Designing a nanobody against a Microbacterium BetR domain

Our target is a BetR domain-containing protein from Microbacterium: MDINSERRVAANVAALISTHPLTTVAQAADMREEDLNARLHGHASFTVNDLVRVGGFLRLPAAQFMEGLTA

Our starting binder is a nanobody of 124 residues: QVQLVESGGGLVQAGGSLKVSCAASGRTDGILIMAWFRQAPGKEREFVSGIDVFGKTEYADSVKGRFTISRDNTKNTVSLQMDSLKPEDTAVYYCAALFQLLDSFSDPDDYDYWGQGTQVTVSS

Predicted complex (target, then binder):
């Protein structure tokens, strides 16, 4: 996944989790809050497993985080 | 595209209070940071305050303790409550929006969209 796609995914995740505490989302995604924050700020990439876990918490398919990538 | 419209500016006496608001319209789903900048005559635009979608805030040192930023995520509206106003707070206040999370909100060059500004004038 290229850098622009990674930024879009991170922005989509941030927007969708914004109504939840970061600590709760990080626990659901089986990661430390610092690791989630790094991904949200573009310092690390979300893996497919990360997106599935966050999606499971939100009751959204992982594909929701891919909005706006490719036509 | 995103349009930002500021409102609530005006004339107020020193020591008074004023609230400015910024409403975002258009494709607003992805706005992650909203911020206020201001520009006084003959000066460069300077950061005032910013807030991200998680509620993290940043304030310029000159306004800490006097200004409070807030965001209504359901309306994509950001407000700046300005208390204990001073003549040096006189400026055009601009709203800006950013589609990326950053550790610092204070660099105007990072922002994607800007409003037209609202005048705040503080008389002595």

Residues are numbered sequentially along each chain, without an antibody numbering scheme. All structures and binding effects here are computed, not measured.

The nanobody sits against a mostly helical patch. Its CDR1 residue Leu32 rests on the target's Ala11, Ala14 and Ala15. In CDR2, Val53 touches Ser18, while Phe54 nestles among Ala14, Ile17, Ser18, Leu22 and Leu40. In CDR3, Leu101 lies against Leu40 and His41, and Asp103 hydrogen bonds to His43 in a target loop. Each mutant is compared with the parent sequence, meaning the best design so far.

Does the Phe54His, Asp103Phe mutant outperform the parent sequence in predicted binding? No, it underperforms badly, with no reliable pose. Histidine brings a smaller, polar ring to a largely hydrophobic patch, and phenylalanine cannot make Asp103's hydrogen bond to the target's His43. Either mutation could be responsible.

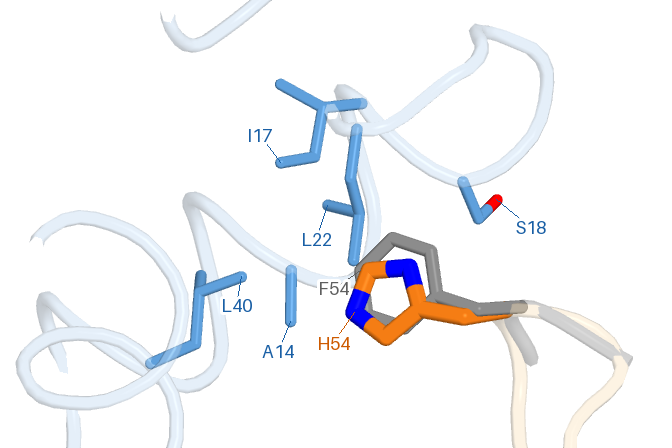
Phe54His is laid onto the earlier pose beside Ala14, Ile17, Ser18, Leu22 and Leu40, with the old side chain gray, the new one orange and the target's residues blue. In every panel, a dashed line is a polar contact in that particular model; the discussion ignores those that don't recur across predictions.

Does Phe54Met alone retain, exceed or fall short of the parent's predicted binding? It falls far short, and the model cannot place it with confidence. Methionine is hydrophobic but flexible, which suggests that the five target residues around Phe54 favor a broad, rigid ring.

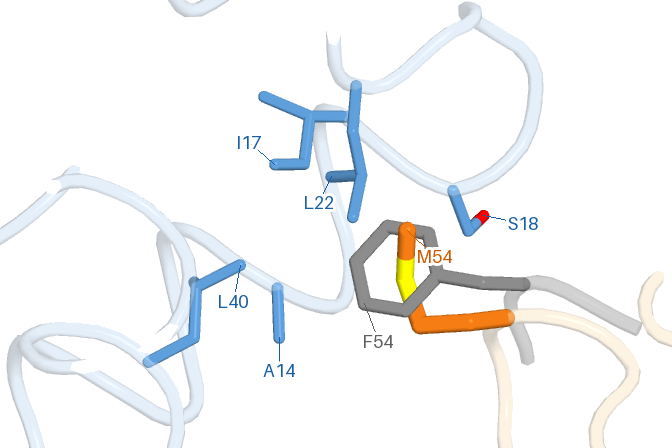
Phe54Met is shown with the target's Ala14, Ile17, Ser18, Leu22 and Leu40.

Is Gly30Lys, in CDR1, predicted to be an improvement? Yes, it is. Glycine made no lasting contact, whereas lysine hydrogen bonds to the target's Asn12 and forms a salt bridge with Glu67. The binder's Arg27 now pairs with Glu67 too, and Leu101 reaches Ala14. Positive charge seems to suit this acidic spot, and the mutant becomes the parent sequence.

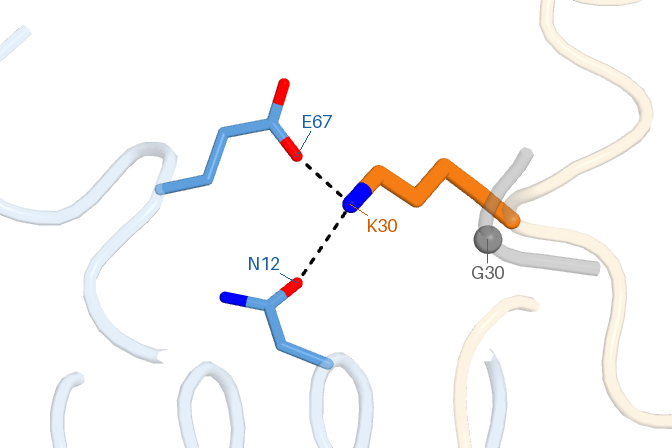
Gly30Lys is shown with the target's Asn12 and Glu67.

Is the Lys30Glu, Leu102Met mutant predicted to be the better binder? No, it is predicted worse. Glutamate loses both of lysine's contacts, and Arg27's salt bridge goes as well. Methionine in CDR3 only grazes the target's His41, as leucine did. Repulsion from Glu67 is the likelier cause, although the two mutations are not separated.

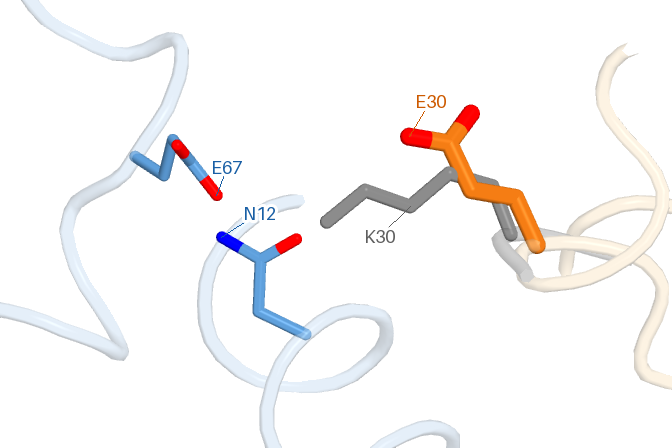
Lys30Glu is shown with the target's Asn12 and Glu67.

Does Gln100Tyr with Leu101Met, both in CDR3, outperform the parent? Yes, it is predicted to. Glutamine scarcely reached the target's Arg7, but tyrosine lies against Arg7, Arg8 and Ala11 and hydrogen bonds to Arg8. Its ring and hydroxyl suit arginine's long, charged side chain. Methionine keeps leucine's contacts with Ala14, Leu40 and His41. The new contacts point toward tyrosine without isolating it, and both mutations enter the parent sequence.

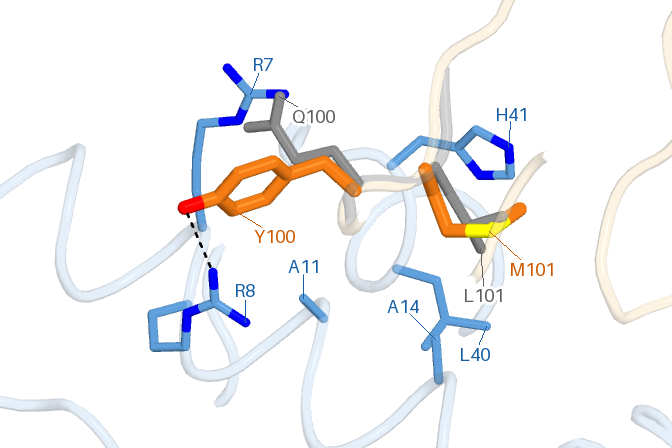
Gln100Tyr and Leu101Met are shown with the target's Arg7, Arg8, Ala11, Ala14, Leu40 and His41.

Does Phe54Ile retain, exceed or fall short of the parent's computed binding? It falls far short, leaving no dependable pose. Isoleucine is very hydrophobic, but it is shorter and branches near the backbone, so it probably cannot span the patch from the target's Ala14 to Leu22 and Leu40.

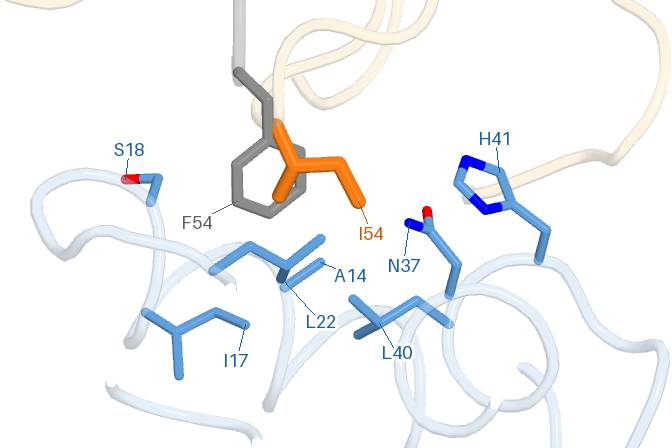
Phe54Ile is shown with the target's Ala14, Ile17, Ser18, Leu22, Asn37, Leu40 and His41.

Would Tyr100Gly be a predicted improvement? No, it is a step backward. The contacts with the target's Arg7 and Arg8 disappear, and glycine only brushes Ala11. The binder's Phe99 picks up Ala11 and Asn12, apparently without making up the loss. This single mutation supports a contribution from tyrosine itself, though glycine may also loosen the loop.

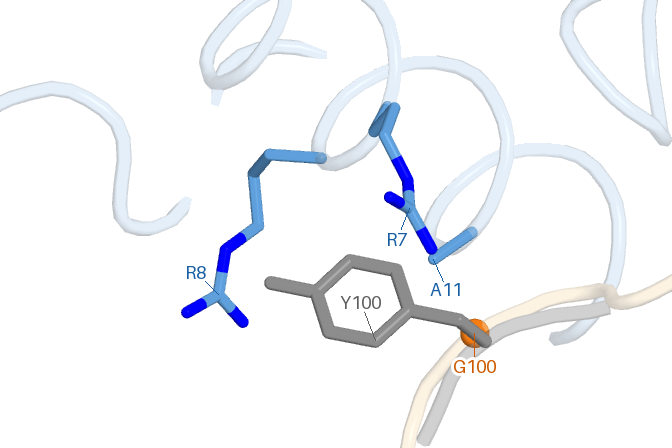
Tyr100Gly is shown with the target's Arg7, Arg8 and Ala11.

Is Asp103His expected to be the better binder? No, it is expected to be worse. Like aspartate in this parent, histidine rests against the target's His43 and hydrogen bonds to it, and it adds a contact with His41. The contacts therefore do not explain the result. Perhaps a small, negative side chain is a better partner for these histidines.

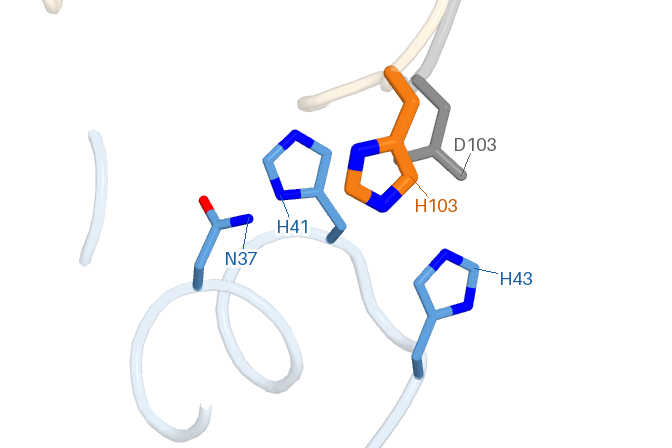
Asp103His is shown with the target's Asn37, His41 and His43.

Does Phe54Val outperform the parent in the prediction? No, it underperforms by a wide margin, and its placement is uncertain. Valine is smaller still than isoleucine and would presumably leave much of the surface around the target's Ile17, Leu22 and Leu40 uncovered.

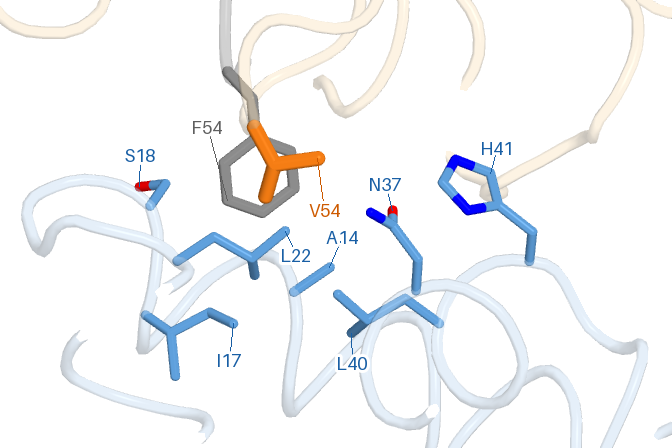
Phe54Val is shown with the target's Ala14, Ile17, Ser18, Leu22, Asn37, Leu40 and His41.

With Phe54Val and Met101Thr together, is predicted binding retained, exceeded or reduced? It is greatly reduced, with no convincing pose. Short, polar threonine seems unlikely to replace methionine against the target's Ala14, Leu40 and His41. But valine alone already costs the pose, so we learn little about position 101.

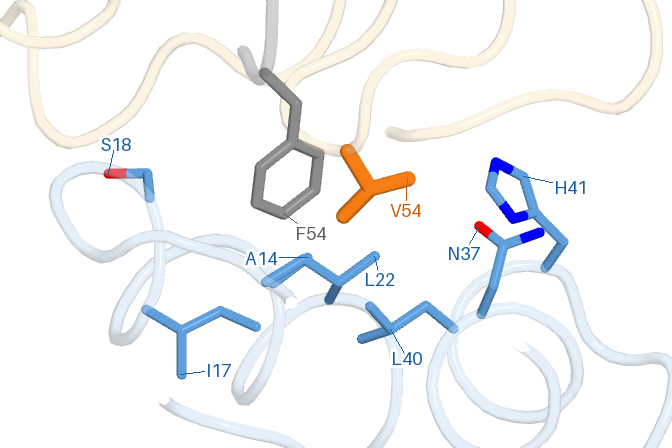
Phe54Val from this double mutant is shown with the target's Ala14, Ile17, Ser18, Leu22, Asn37, Leu40 and His41.

Is Leu102Phe with Asp103Leu predicted to improve on the parent? No, it is a large step backward, and no firm pose emerges. Leu102 only skims the target's Arg7 and His41, so there may be no pocket there for a ring. Leucine at 103 gives up the side-chain hydrogen bond to His43. We cannot divide the loss between them.

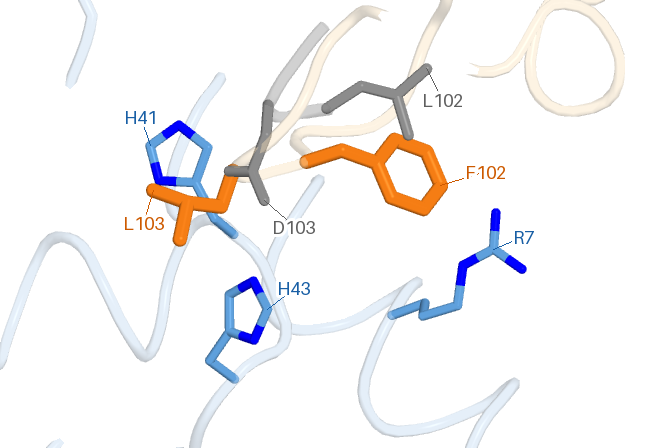
Leu102Phe and Asp103Leu are shown with the target's Arg7, His41 and His43.

Is Phe54Thr predicted to be the better binder? No, it is predicted far worse, again without a trustworthy pose. Threonine is about as small as valine and adds a hydroxyl, probably a poor match for the target's Ile17, Leu22 and Leu40.

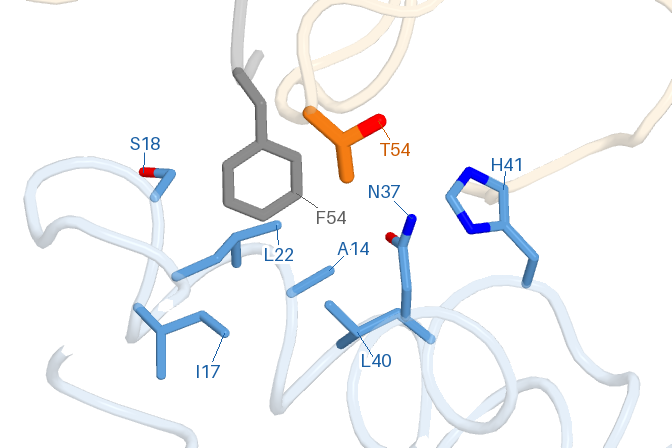
Phe54Thr is shown with the target's Ala14, Ile17, Ser18, Leu22, Asn37, Leu40 and His41.

Does Leu32Ile with Met101Tyr outperform the parent? No, it is predicted to underperform severely, and the model finds no assured placement. Isoleucine shifts the branch point of the side chain covering the target's Ala11, Ala14 and Ala15. Tyrosine brings a stiff ring to where methionine meets Ala14, Leu40 and His41. Either might disturb a close fit.

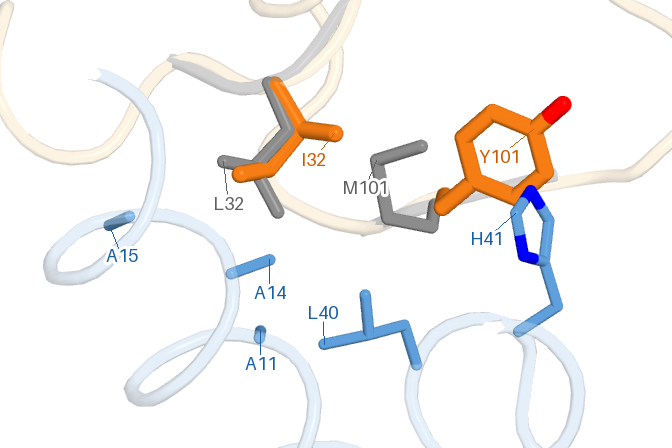
Leu32Ile and Met101Tyr are laid onto the earlier pose beside the target's Ala11, Ala14, Ala15, Leu40 and His41.

Does Leu102Pro retain, exceed or fall short of the parent's modelled binding? It falls short. Leucine lightly touched the target's Arg7 and His41, and proline lightly touches just His41. So small a change explains little, but proline restricts the backbone and lacks an amide hydrogen, which may unsettle CDR3.

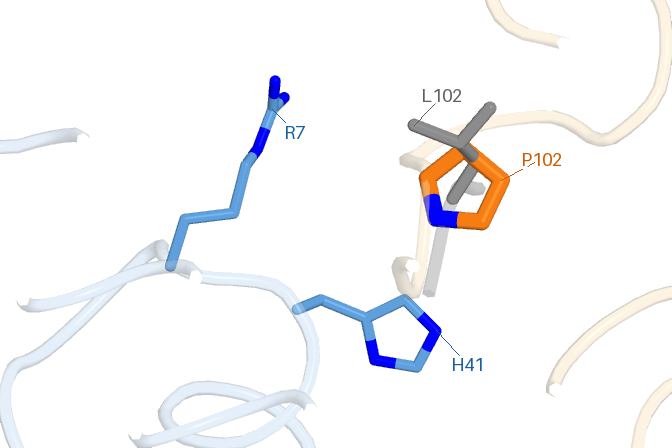
Leu102Pro is shown with the target's Arg7 and His41.

Is Ile33Val with Phe99Leu a predicted improvement? Yes, it is. Neither isoleucine nor valine at 33, in CDR1, holds a contact with the target, and leucine at 99, in CDR3, grazes Arg8 and Ala11 just as phenylalanine did. The contacts offer no explanation, though smaller side chains might let the loops settle better. Both mutations join the parent sequence.

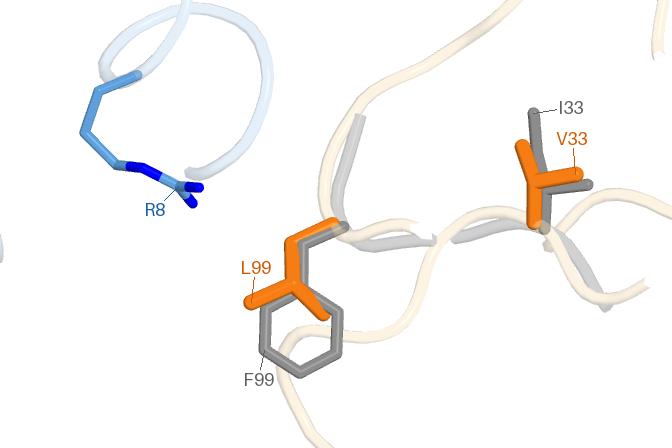
Ile33Val and Phe99Leu are shown with the target's Arg8.

Is Lys30Phe with Phe54Met predicted to be the better binder? No, it is predicted far worse. Phenylalanine at 30 trades the salt bridge with the target's Glu67 for glancing contacts with Arg8, Asn12 and Glu67. Methionine keeps Ala14, Ile17 and Ser18 but misses Leu22 and Leu40. The binder's Leu32 also loses Ala14, and Tyr100 loses Ala11. Both mutations plausibly contribute, and Phe54Met was already costly alone.

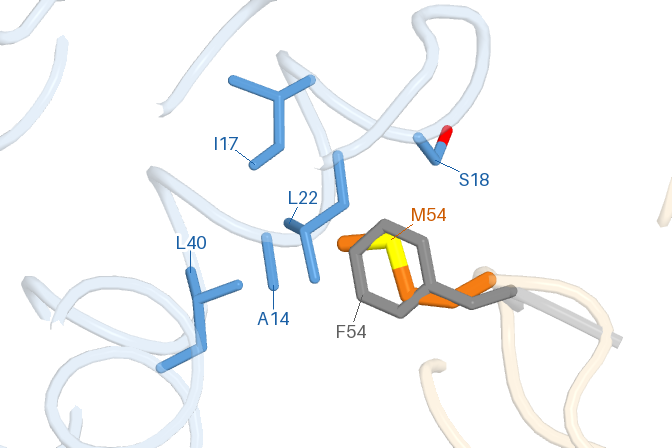
Phe54Met from this double mutant is shown with the target's Ala14, Ile17, Ser18, Leu22 and Leu40.

The best design overall thus carries Gly30Lys, Ile33Val, Phe99Leu, Gln100Tyr and Leu101Met. It is predicted to bind far better than the starting design, and its interface is modelled with confidence.

Its sequence is: QVQLVESGGGLVQAGGSLKVSCAASGRTDKILVMAWFRQAPGKEREFVSGIDVFGKTEYADSVKGRFTISRDNTKNTVSLQMDSLKPEDTAVYYCAALLYMLDSFSDPDDYDYWGQGTQVTVSS

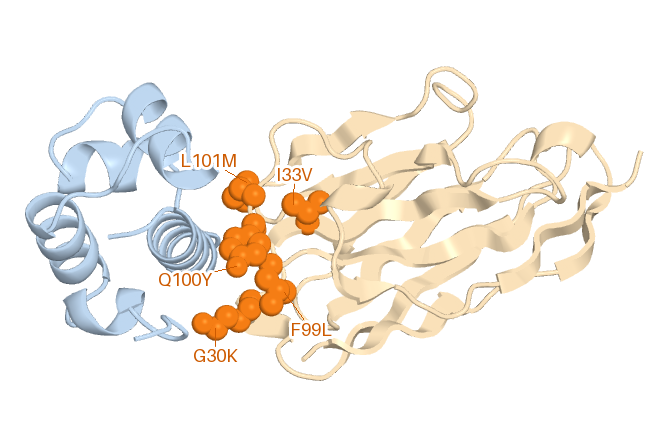
The final complex shows the target in pale blue and the binder in pale orange, with side chains that differ from the start as orange spheres.

What, then, does this target want from a binder? The predictions favor phenylalanine at 54 above all, covering the target's Ala14, Ile17, Ser18, Leu22 and Leu40. Beside it, the best design keeps Val53 on Ser18, Leu32 on the three alanines, and a flexible hydrophobic methionine at 101 against Ala14, Leu40 and His41. Around that core, they favor positive charge at 27 and 30 facing Glu67, tyrosine at 100 against Arg7 and Arg8, and aspartate at 103 for His43. Leu102 adds a backbone hydrogen bond to His41 in the final model, and the smaller residues at 33 and 99 are favored as a pair.

The predictions argue against smaller, more flexible or polar replacements at 54, and against glycine at 100, proline at 102 and histidine at 103. With less certainty, since these came in double mutants, they also discourage removing the positive charge at 30, placing a hydrophobic side chain at 103, and combining isoleucine at 32 with tyrosine at 101.